The target is an archaeal S-adenosylmethionine decarboxylase: MGPKAGPLLSDEEAIAKYNNEKQWGLLVSIDLGECDHDLISSKEHITQFAIDLAKEINMKRYGEPYVVFFGDEPKVQGYSLCQLIETSMISGHFAEDTDRCFIDVFSCREFPPEKTAKYVQKYFGAKKMEYSVSFRDI

The starting design is a 70-residue minibinder: SPEEEYERLLADFEADLRARAAELPPGLQALVERVIDTERDFLRRAGPSSYEPAERWLEIMIANVELVAS

Structure prediction before any mutation:
């Protein structure tokens, strides 16, 4: 069987689709595997990530990153992130037990999906990355 | 029971967000539905032992959705 969702659009194609079809929102969902444990378990690194990612995709942050630790159950042990950006949100869950991260970047403005996913992958030292792109309108 | 209290917390969160979403533009409604689905699934994995941090997290999610909508 070929790729799970079929061939992904290039960043240029995704941006063109977003703009030409006048989609309300663009969502990039990023799954990271085999992350660097020290990076995904650092509140400081995750906090700086929200700041750096918003800057990388040229989005204004509203308020400071909110980073909450869930430590009572191994299944979810780790930090969760929420950062409000211009009419949008960056969120993530950083699972320390399995060194996996699940990050959503939602915006009402264009941004390059693959470039963003690769930036995020590098930021957490992940050896595995998959992403999907959703165009939000109804 | 703790399980029942936890499910009530999640149900109240979902109901609150859906009520807020009903008056939003369609794109923001889609954002709210994504938040509900994603965070509900995550918190069910966390289980009722995570009641206190889950409650704080849900309050943050609601507040952020309100700011995005404003």
């Amino acid at each position: 069987m070929g790729p799970k969702a079929g061939p992904l659009l290039s960043d240029e194609e995704a941006i063109a689709k977003y703009n030409n079809e006048k989609q309300w929102g663009l969502l990039v969902s990023i799954d990271l595997g085999e992350c660097d444990h020290d990076l995904i378990s650092s509140k400081e690194h995750i906090t700086q990530f929200a700041i750096d990612l918003a800057k990388e995709i040229n989005m204004k942050r509203y308020g400071e990153p909110y980073v909450v630790f869930f430590g009572d159950e191994p299944k979810v042990q780790g930090y969760s992130l929420c950062q409000l950006i211009e009419t949008s949100m960056i969120s993530g869950h950083f699972a320390e037990d399995t060194d996996r991260c699940f990050i959503d970047v939602f915006s009402c403005r264009e941004f390059p999906p693959e470039k963003t996913a690769k930036y995020v992958q590098k930021y957490f030292g992940a050896k595995k990355m998959e992403y999907s792109v959703s165009f939000r309108d109804i | 029971s703790p399980e029942e209290e936890y499910e009530r917390l999640l149900a109240d969160f979902e109901a609150d967000l859906r009520a807020r979403a009903a008056e939003l533009p369609p794109g923001l409604q889609a954002l709210v539905e994504r938040v509900i689905d994603t965070e509900r699934d995550f918190l069910r994995r966390a289980g009722p032992s995570s009641y206190e941090p889950a409650e704080r997290w849900l309050e943050i999610m609601i507040a952020n959705v309100e700011l995005v909508a404003s």

The site is mostly β-strand, with aromatic and aliphatic side chains interspersed with polar ones. The binder meets it with its second and third helices. All structures and binding outcomes here are computed, not measured. Every mutation is in the binder, and each candidate is compared with its parent, the best design so far.

Would swapping the parent for P26N with L31Q improve our hit? No, a predicted setback. In helix 2, P26 rests on target I138 and L31 on target F106. The candidate has no reliable pose, perhaps because polar amides suit these hydrophobic partners poorly.

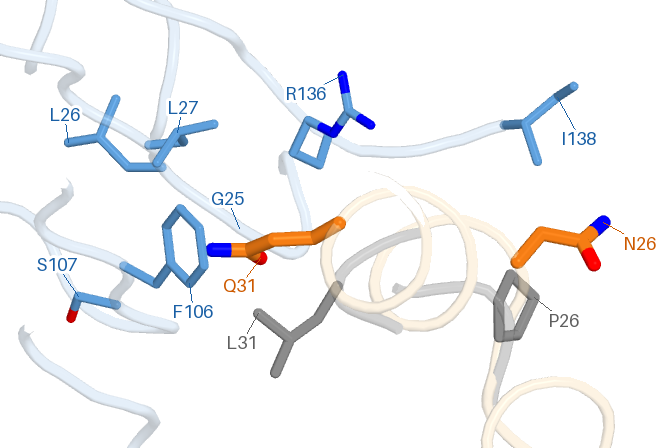
L31Q and P26N near target F106 and I138, with old side chains gray, new ones orange and target residues blue. Only one of the repeated predictions is pictured each time, with dashes for its possible hydrogen bonds; the description keeps to bonds found in a majority of the models.

Is L28F with F42Y a stronger or weaker binder than the parent? Weaker, by prediction. In helix 2, L28 touches target W24, while F42 nestles among target F70, V76 and H93. Both mutations add bulk, which may not fit, though the model leaves the complex uncertain.

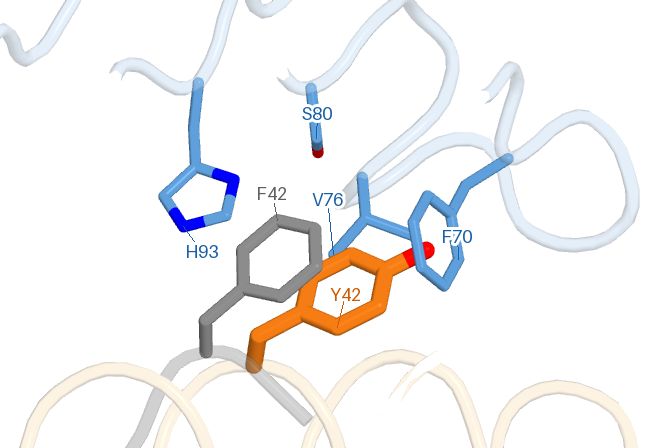
F42Y laid onto the parent's pose, near target F70, V76 and H93.

Can I order L28F with E39G without worrying about losing binding? No, binding is predicted to drop. Besides enlarging the residue beside target W24, this removes the side chain that hydrogen-bonds to target H93. Glycine can also loosen a helix, and no dependable pose emerges.

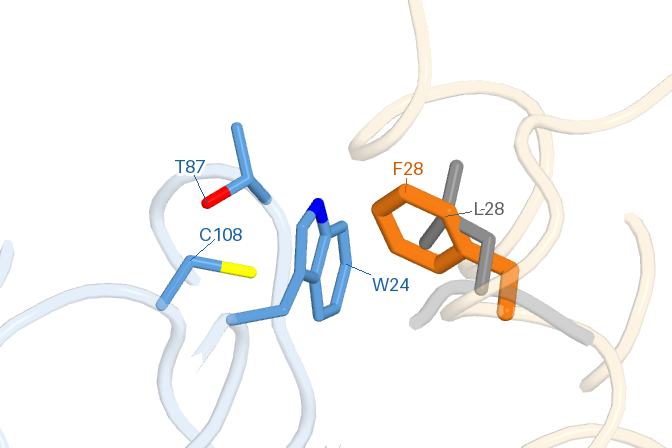
L28F laid onto the parent's pose, near target W24 and C108.

Would L28M with A30R improve on the parent? No, the model sees a setback and cannot place the binder with confidence. Methionine is a more flexible partner for target W24. A30 lies against target R136, so arginine there may bring like charges together.

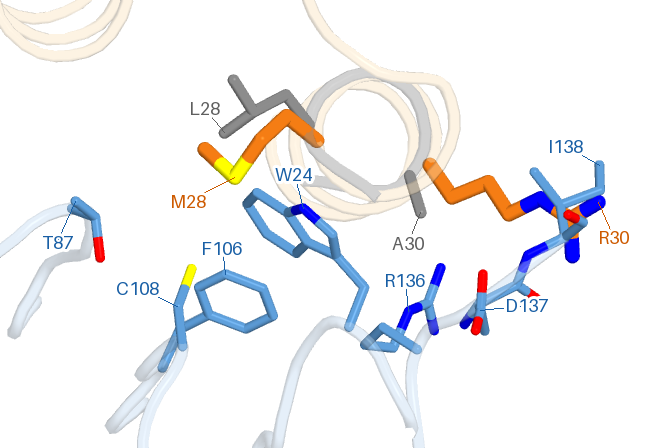
A30R and L28M laid onto the parent's pose, near target R136 and W24.

Does P26L with I60T bind more strongly or more weakly? More weakly, the prediction says, and the pose is unresolved. The parent's P26 meets target I138, and I60, in helix 3, meets target Y66. Threonine offers that ring less hydrophobic surface, though the proline's loss could also matter.

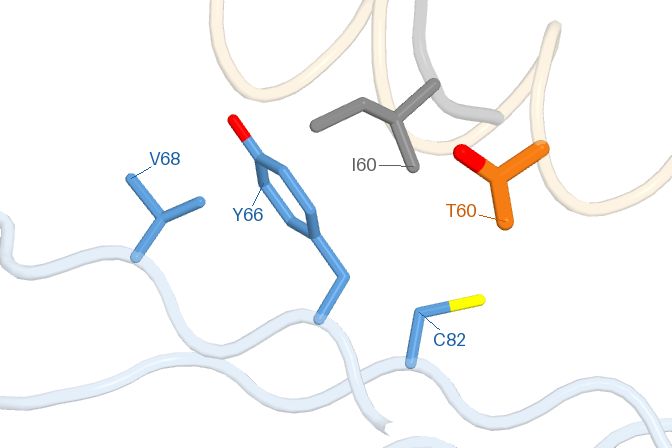
I60T laid onto the parent's pose, near target Y66, V68 and C82.

Can I order L28K with L43I and keep binding? No, a drop is expected. Lysine puts a charge where leucine meets target W24, and isoleucine changes the branching of the helix 2 residue touching target F70. Either might spoil the fit; the modelled complex is too uncertain to say.

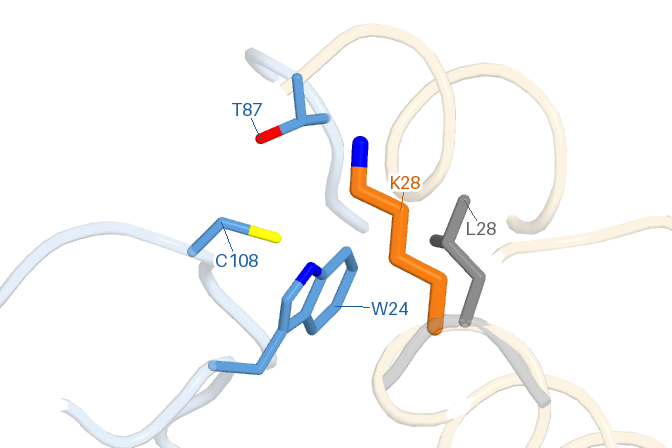
L28K laid onto the parent's pose, near target W24 and T87.

Would switching to F42I with S49R improve our hit? No, it is a computed setback, with no settled pose. Isoleucine removes the ring lying among target F70, V76 and H93. That may outweigh any attraction between the new loop arginine and target D72, which S49 only grazes.

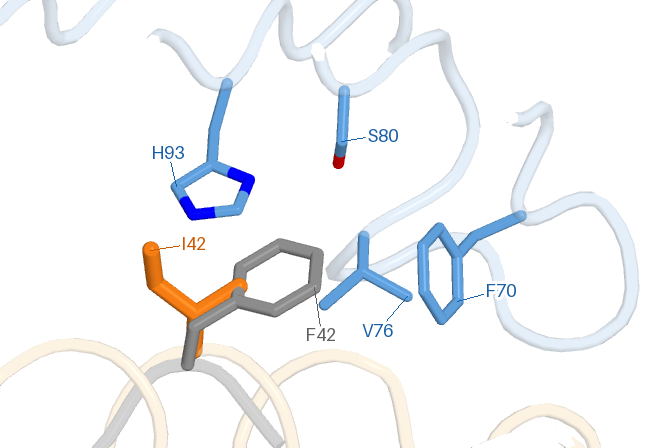
F42I laid onto the parent's pose, near target F70, V76 and H93.

Is L31K with L67F stronger or weaker than the parent? Predicted weaker, with the binder's placement in doubt. As with glutamine, a polar residue at 31 may be a poor partner for target F106. Phenylalanine could also crowd target L84, which L67 touches from the end of helix 3.

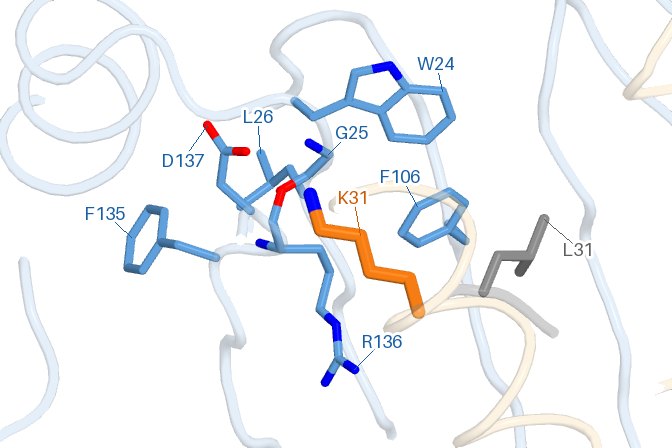
L31K laid onto the parent's pose, near target F106 and R136.

Can I order R34Q, A63E and N64F together without losing binding? Yes, predicted binding improves greatly. In helix 3, N64 touches target C82, whereas F64 reaches target S88, M89 and F106, plausibly covering a hydrophobic patch better than a small amide can. E63 meets target L84, where alanine has no steady contact. In helix 2, Q34 stays against target L27, trading arginine's hydrogen bond to target S29 and salt bridge with target D104 for a hydrogen bond to target S134.

Elsewhere, L31 gains target G25, while P26, W57 and M61 lose target I138, F70 and C82, respectively. The credit belongs to the mutations jointly, and this candidate becomes the parent.

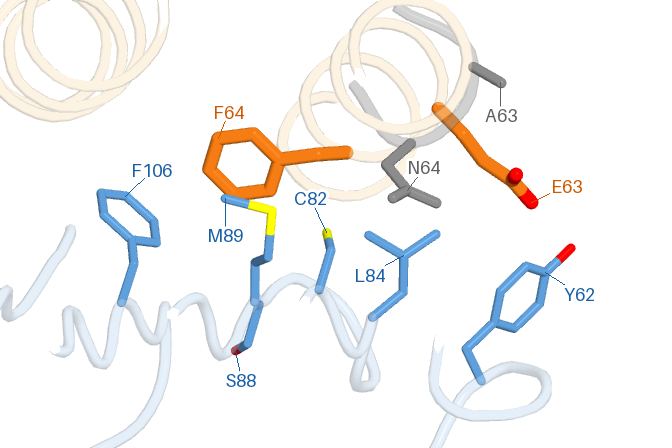
N64F and A63E near target L84, S88, M89 and F106.

Would A46G, P53D and A54S improve on this parent? No, they bring a large predicted setback and an unreliable pose. All lie near target F70: P53, in helix 3, rests on it, and the alanines brush it. Removing hydrophobic surface and adding a charge probably suits that ring poorly.

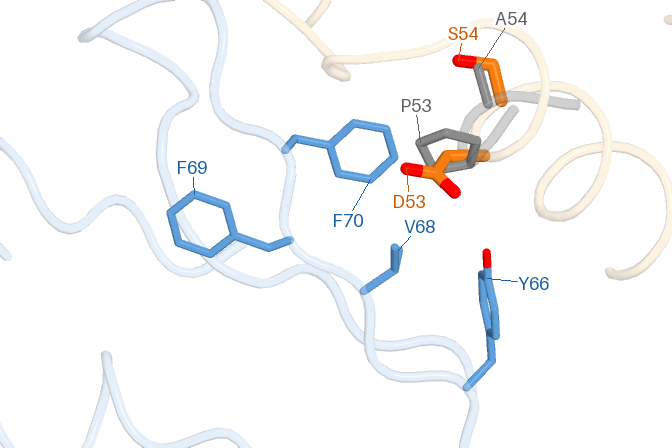
P53D and A54S laid onto the parent's pose, near target V68 and F70.

Is F42M with W57F a stronger or weaker binder? Much weaker in the model, which finds no convincing placement. From helix 3, W57 spans target Y66, V68, S80, L81, C82 and H93. Phenylalanine may cover too little of this surface, while methionine gives up the neighboring ring at 42.

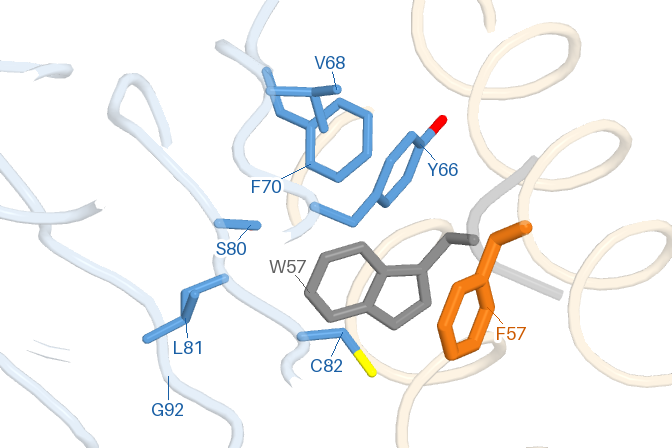
W57F near target Y66, V68, S80 and C82.

Can I order S1G with E5A without risking binding? Yes, binding is predicted to improve. Neither the N-terminal residue nor position 5, in helix 1, steadily touches the target before or after. Elsewhere, E39 gains a hydrogen bond to target S91, S50 gains one to the backbone of target G71, and W57 regains target F70. Any effect seems indirect. Both mutations carry forward.

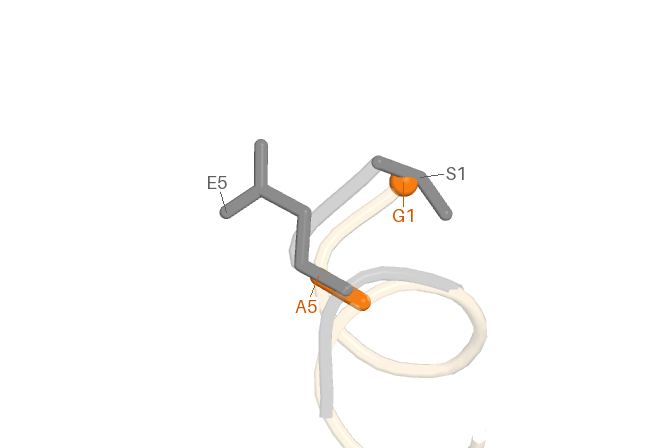
S1G and E5A, with no target residue close enough to draw.

Would adding R40M and A69G improve our hit? Yes, a computed improvement. These positions, in helices 2 and 3, make no lasting target contact in either design, and E39 loses its hydrogen bond to target S91. The contacts do not explain the gain. This candidate is the new parent.

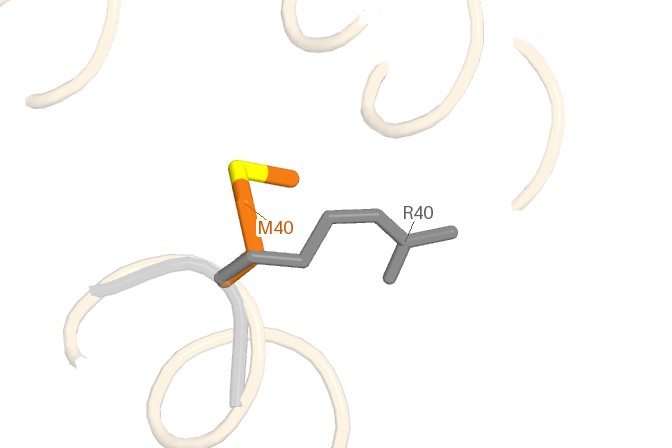
R40M, with no target residue close enough to draw.

Is Q34Y with E39V stronger or weaker than the parent? Far weaker, as predicted here. Y34 keeps target L27 and adds target F106 and R136, but loses the hydrogen bond to target S134. V39 removes a like charge near target D104, yet forfeits the hydrogen bond to target H93 and only skims target M89.

The binder shifts: V35 gains target M89 and F64 gains target L84, while L28 leaves target F106, its partner in this parent, and L31 leaves target G25 and S134. The lost hydrogen bonds may help hold helix 2 in register.

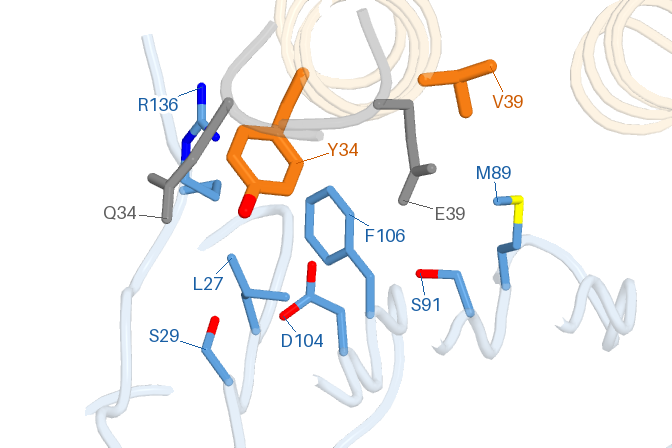
Q34Y and E39V near target L27, M89, D104 and F106.

Can I order E33D, E55R and G69A without losing binding? Yes, modelled binding holds about steady. These helical positions have no steady target contact before or after, which may explain the tolerance. Restoring alanine at 69 has no evident cost in this combination. The parent stays.

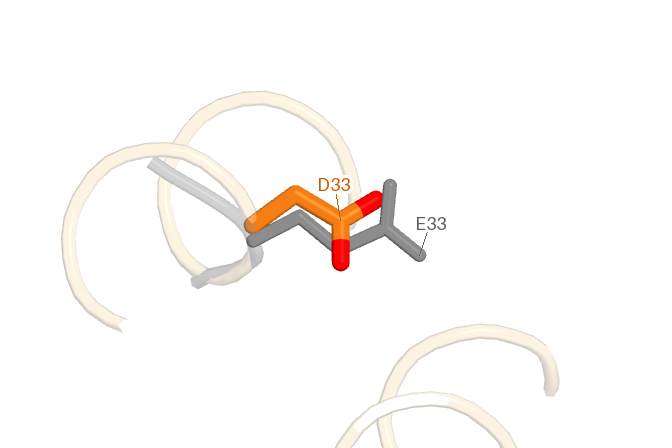
E33D, with no target residue close enough to draw.

Would swapping in F42L with L43Y improve our hit? No, a major predicted setback, leaving no trustworthy pose. Both original residues touch target F70, and F42 also meets target V76 and H93. A ring at 43 apparently cannot replace the one at 42, and may itself crowd the interface.

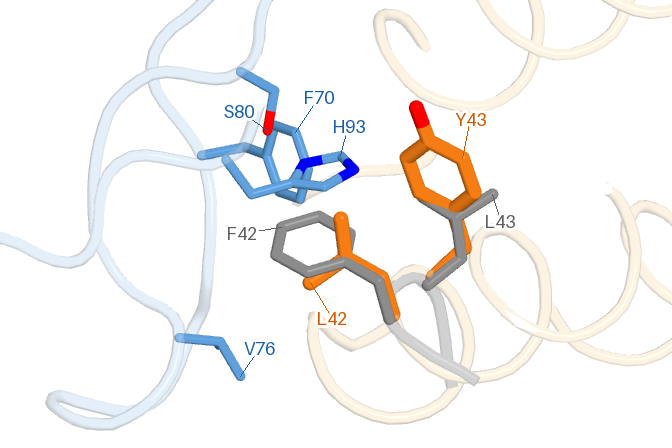
F42L and L43Y near target F70, V76 and H93.

Is A46R with E63P a stronger or weaker binder? Weaker, by computation. R46 leans on target F70 and V76, which alanine only brushes, and P63 retains target L84. New hydrogen bonds link Q34, E39 and the G47 backbone to target R136, S91 and D72, respectively. However, F42 loses target V76 and W57 loses target F70. Arginine may displace these rings, or proline may distort helix 3.

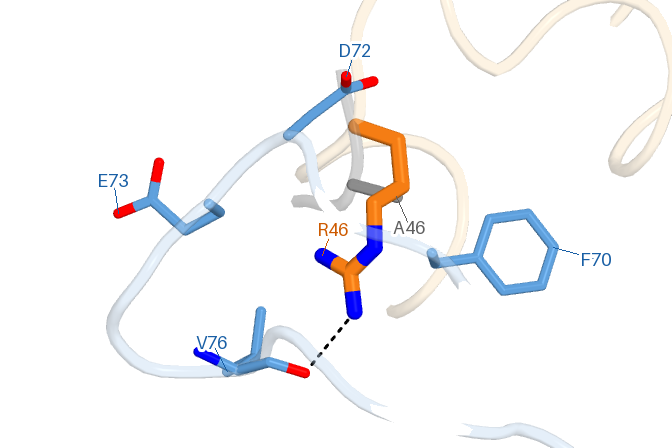
A46R near target F70, D72, E73 and V76.

Can I order L28F with P53V and keep binding? No, the prediction is a drop. V53 preserves proline's contacts with target V68 and F70. F28 leaves target F106 for target W24, G25 and C108, and V35 also loses target F106. Uncovering that ring may be the cost, though valine's part cannot be separated.

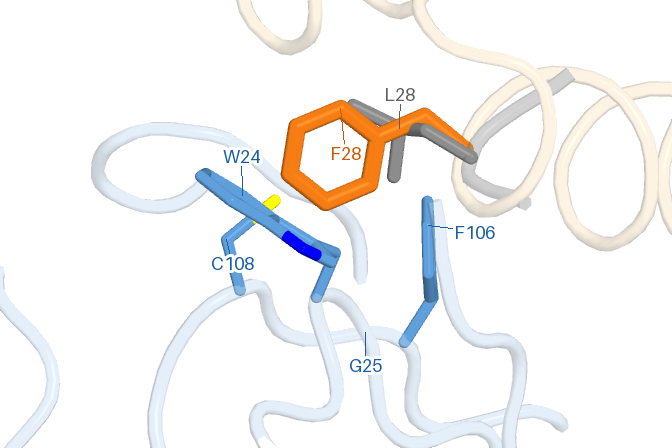
L28F near target W24, G25, F106 and C108.

Would L28A, E39K and P53K improve on the parent? No, a large computed setback. K39 trades the hydrogen bond to target H93 for one to target S91 and a salt bridge with target D104. K53 keeps target V68 and F70 and hydrogen-bonds to the backbone of target F69, while M61 gains target M89. But A28 moves from target F106 to W24, V35 also loses target F106, and F42 loses target V76. The new polar bonds apparently cannot repay these losses.

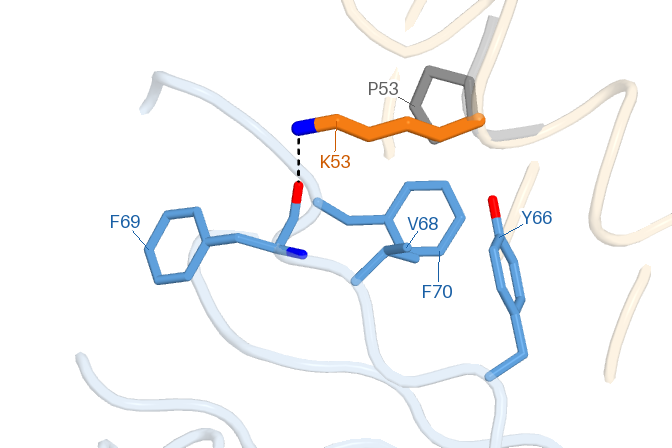
P53K near target V68, F69 and F70.

The best design carries S1G, E5A, R34Q, R40M, A63E, N64F and A69G. It is predicted to bind far better than the start, with a confidently modelled interface: GPEEAYERLLADFEADLRARAAELPPGLQALVEQVIDTEMDFLRRAGPSSYEPAERWLEIMIEFVELVGS

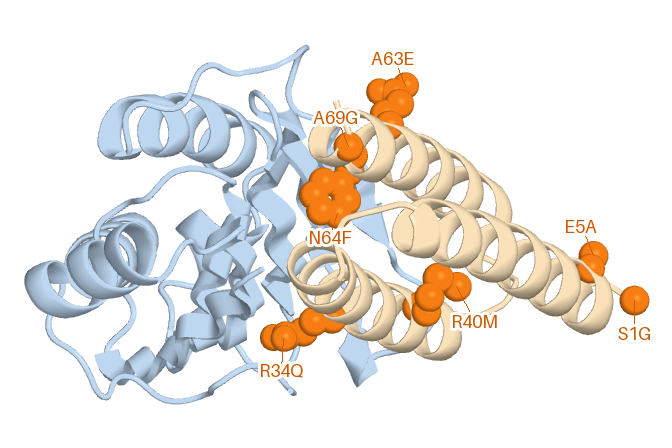
The final complex, with the target pale blue, the binder pale orange and side chains that differ from the start as orange spheres.

The predictions favor hydrophobic cover around target F106 and F70, although mutations always come in groups, so each position's preference is an inference. Around target F106, they favor aliphatic binder residues L28, L31, V32 and V35, plus an aromatic F64 that also reaches target M89. Around target F70, they favor F42, L43 and a compact P53, with the broad W57 ring extending to target Y66, C82 and H93. Binder I60 and L67, joined by E63, cover target L84. Among polar contacts, they favor binder Q34 hydrogen-bonding to target S134 and binder E39 to target H93, despite the like charge of target D104 nearby.

The predictions argue against replacing binder L28, E39, F42 or P53, shrinking W57, making 31 polar, or putting proline at 63 or glycine at 39 or 46. They also disfavor extra salt bridges or hydrogen bonds that come at the expense of contact with target F106, F70 or V76.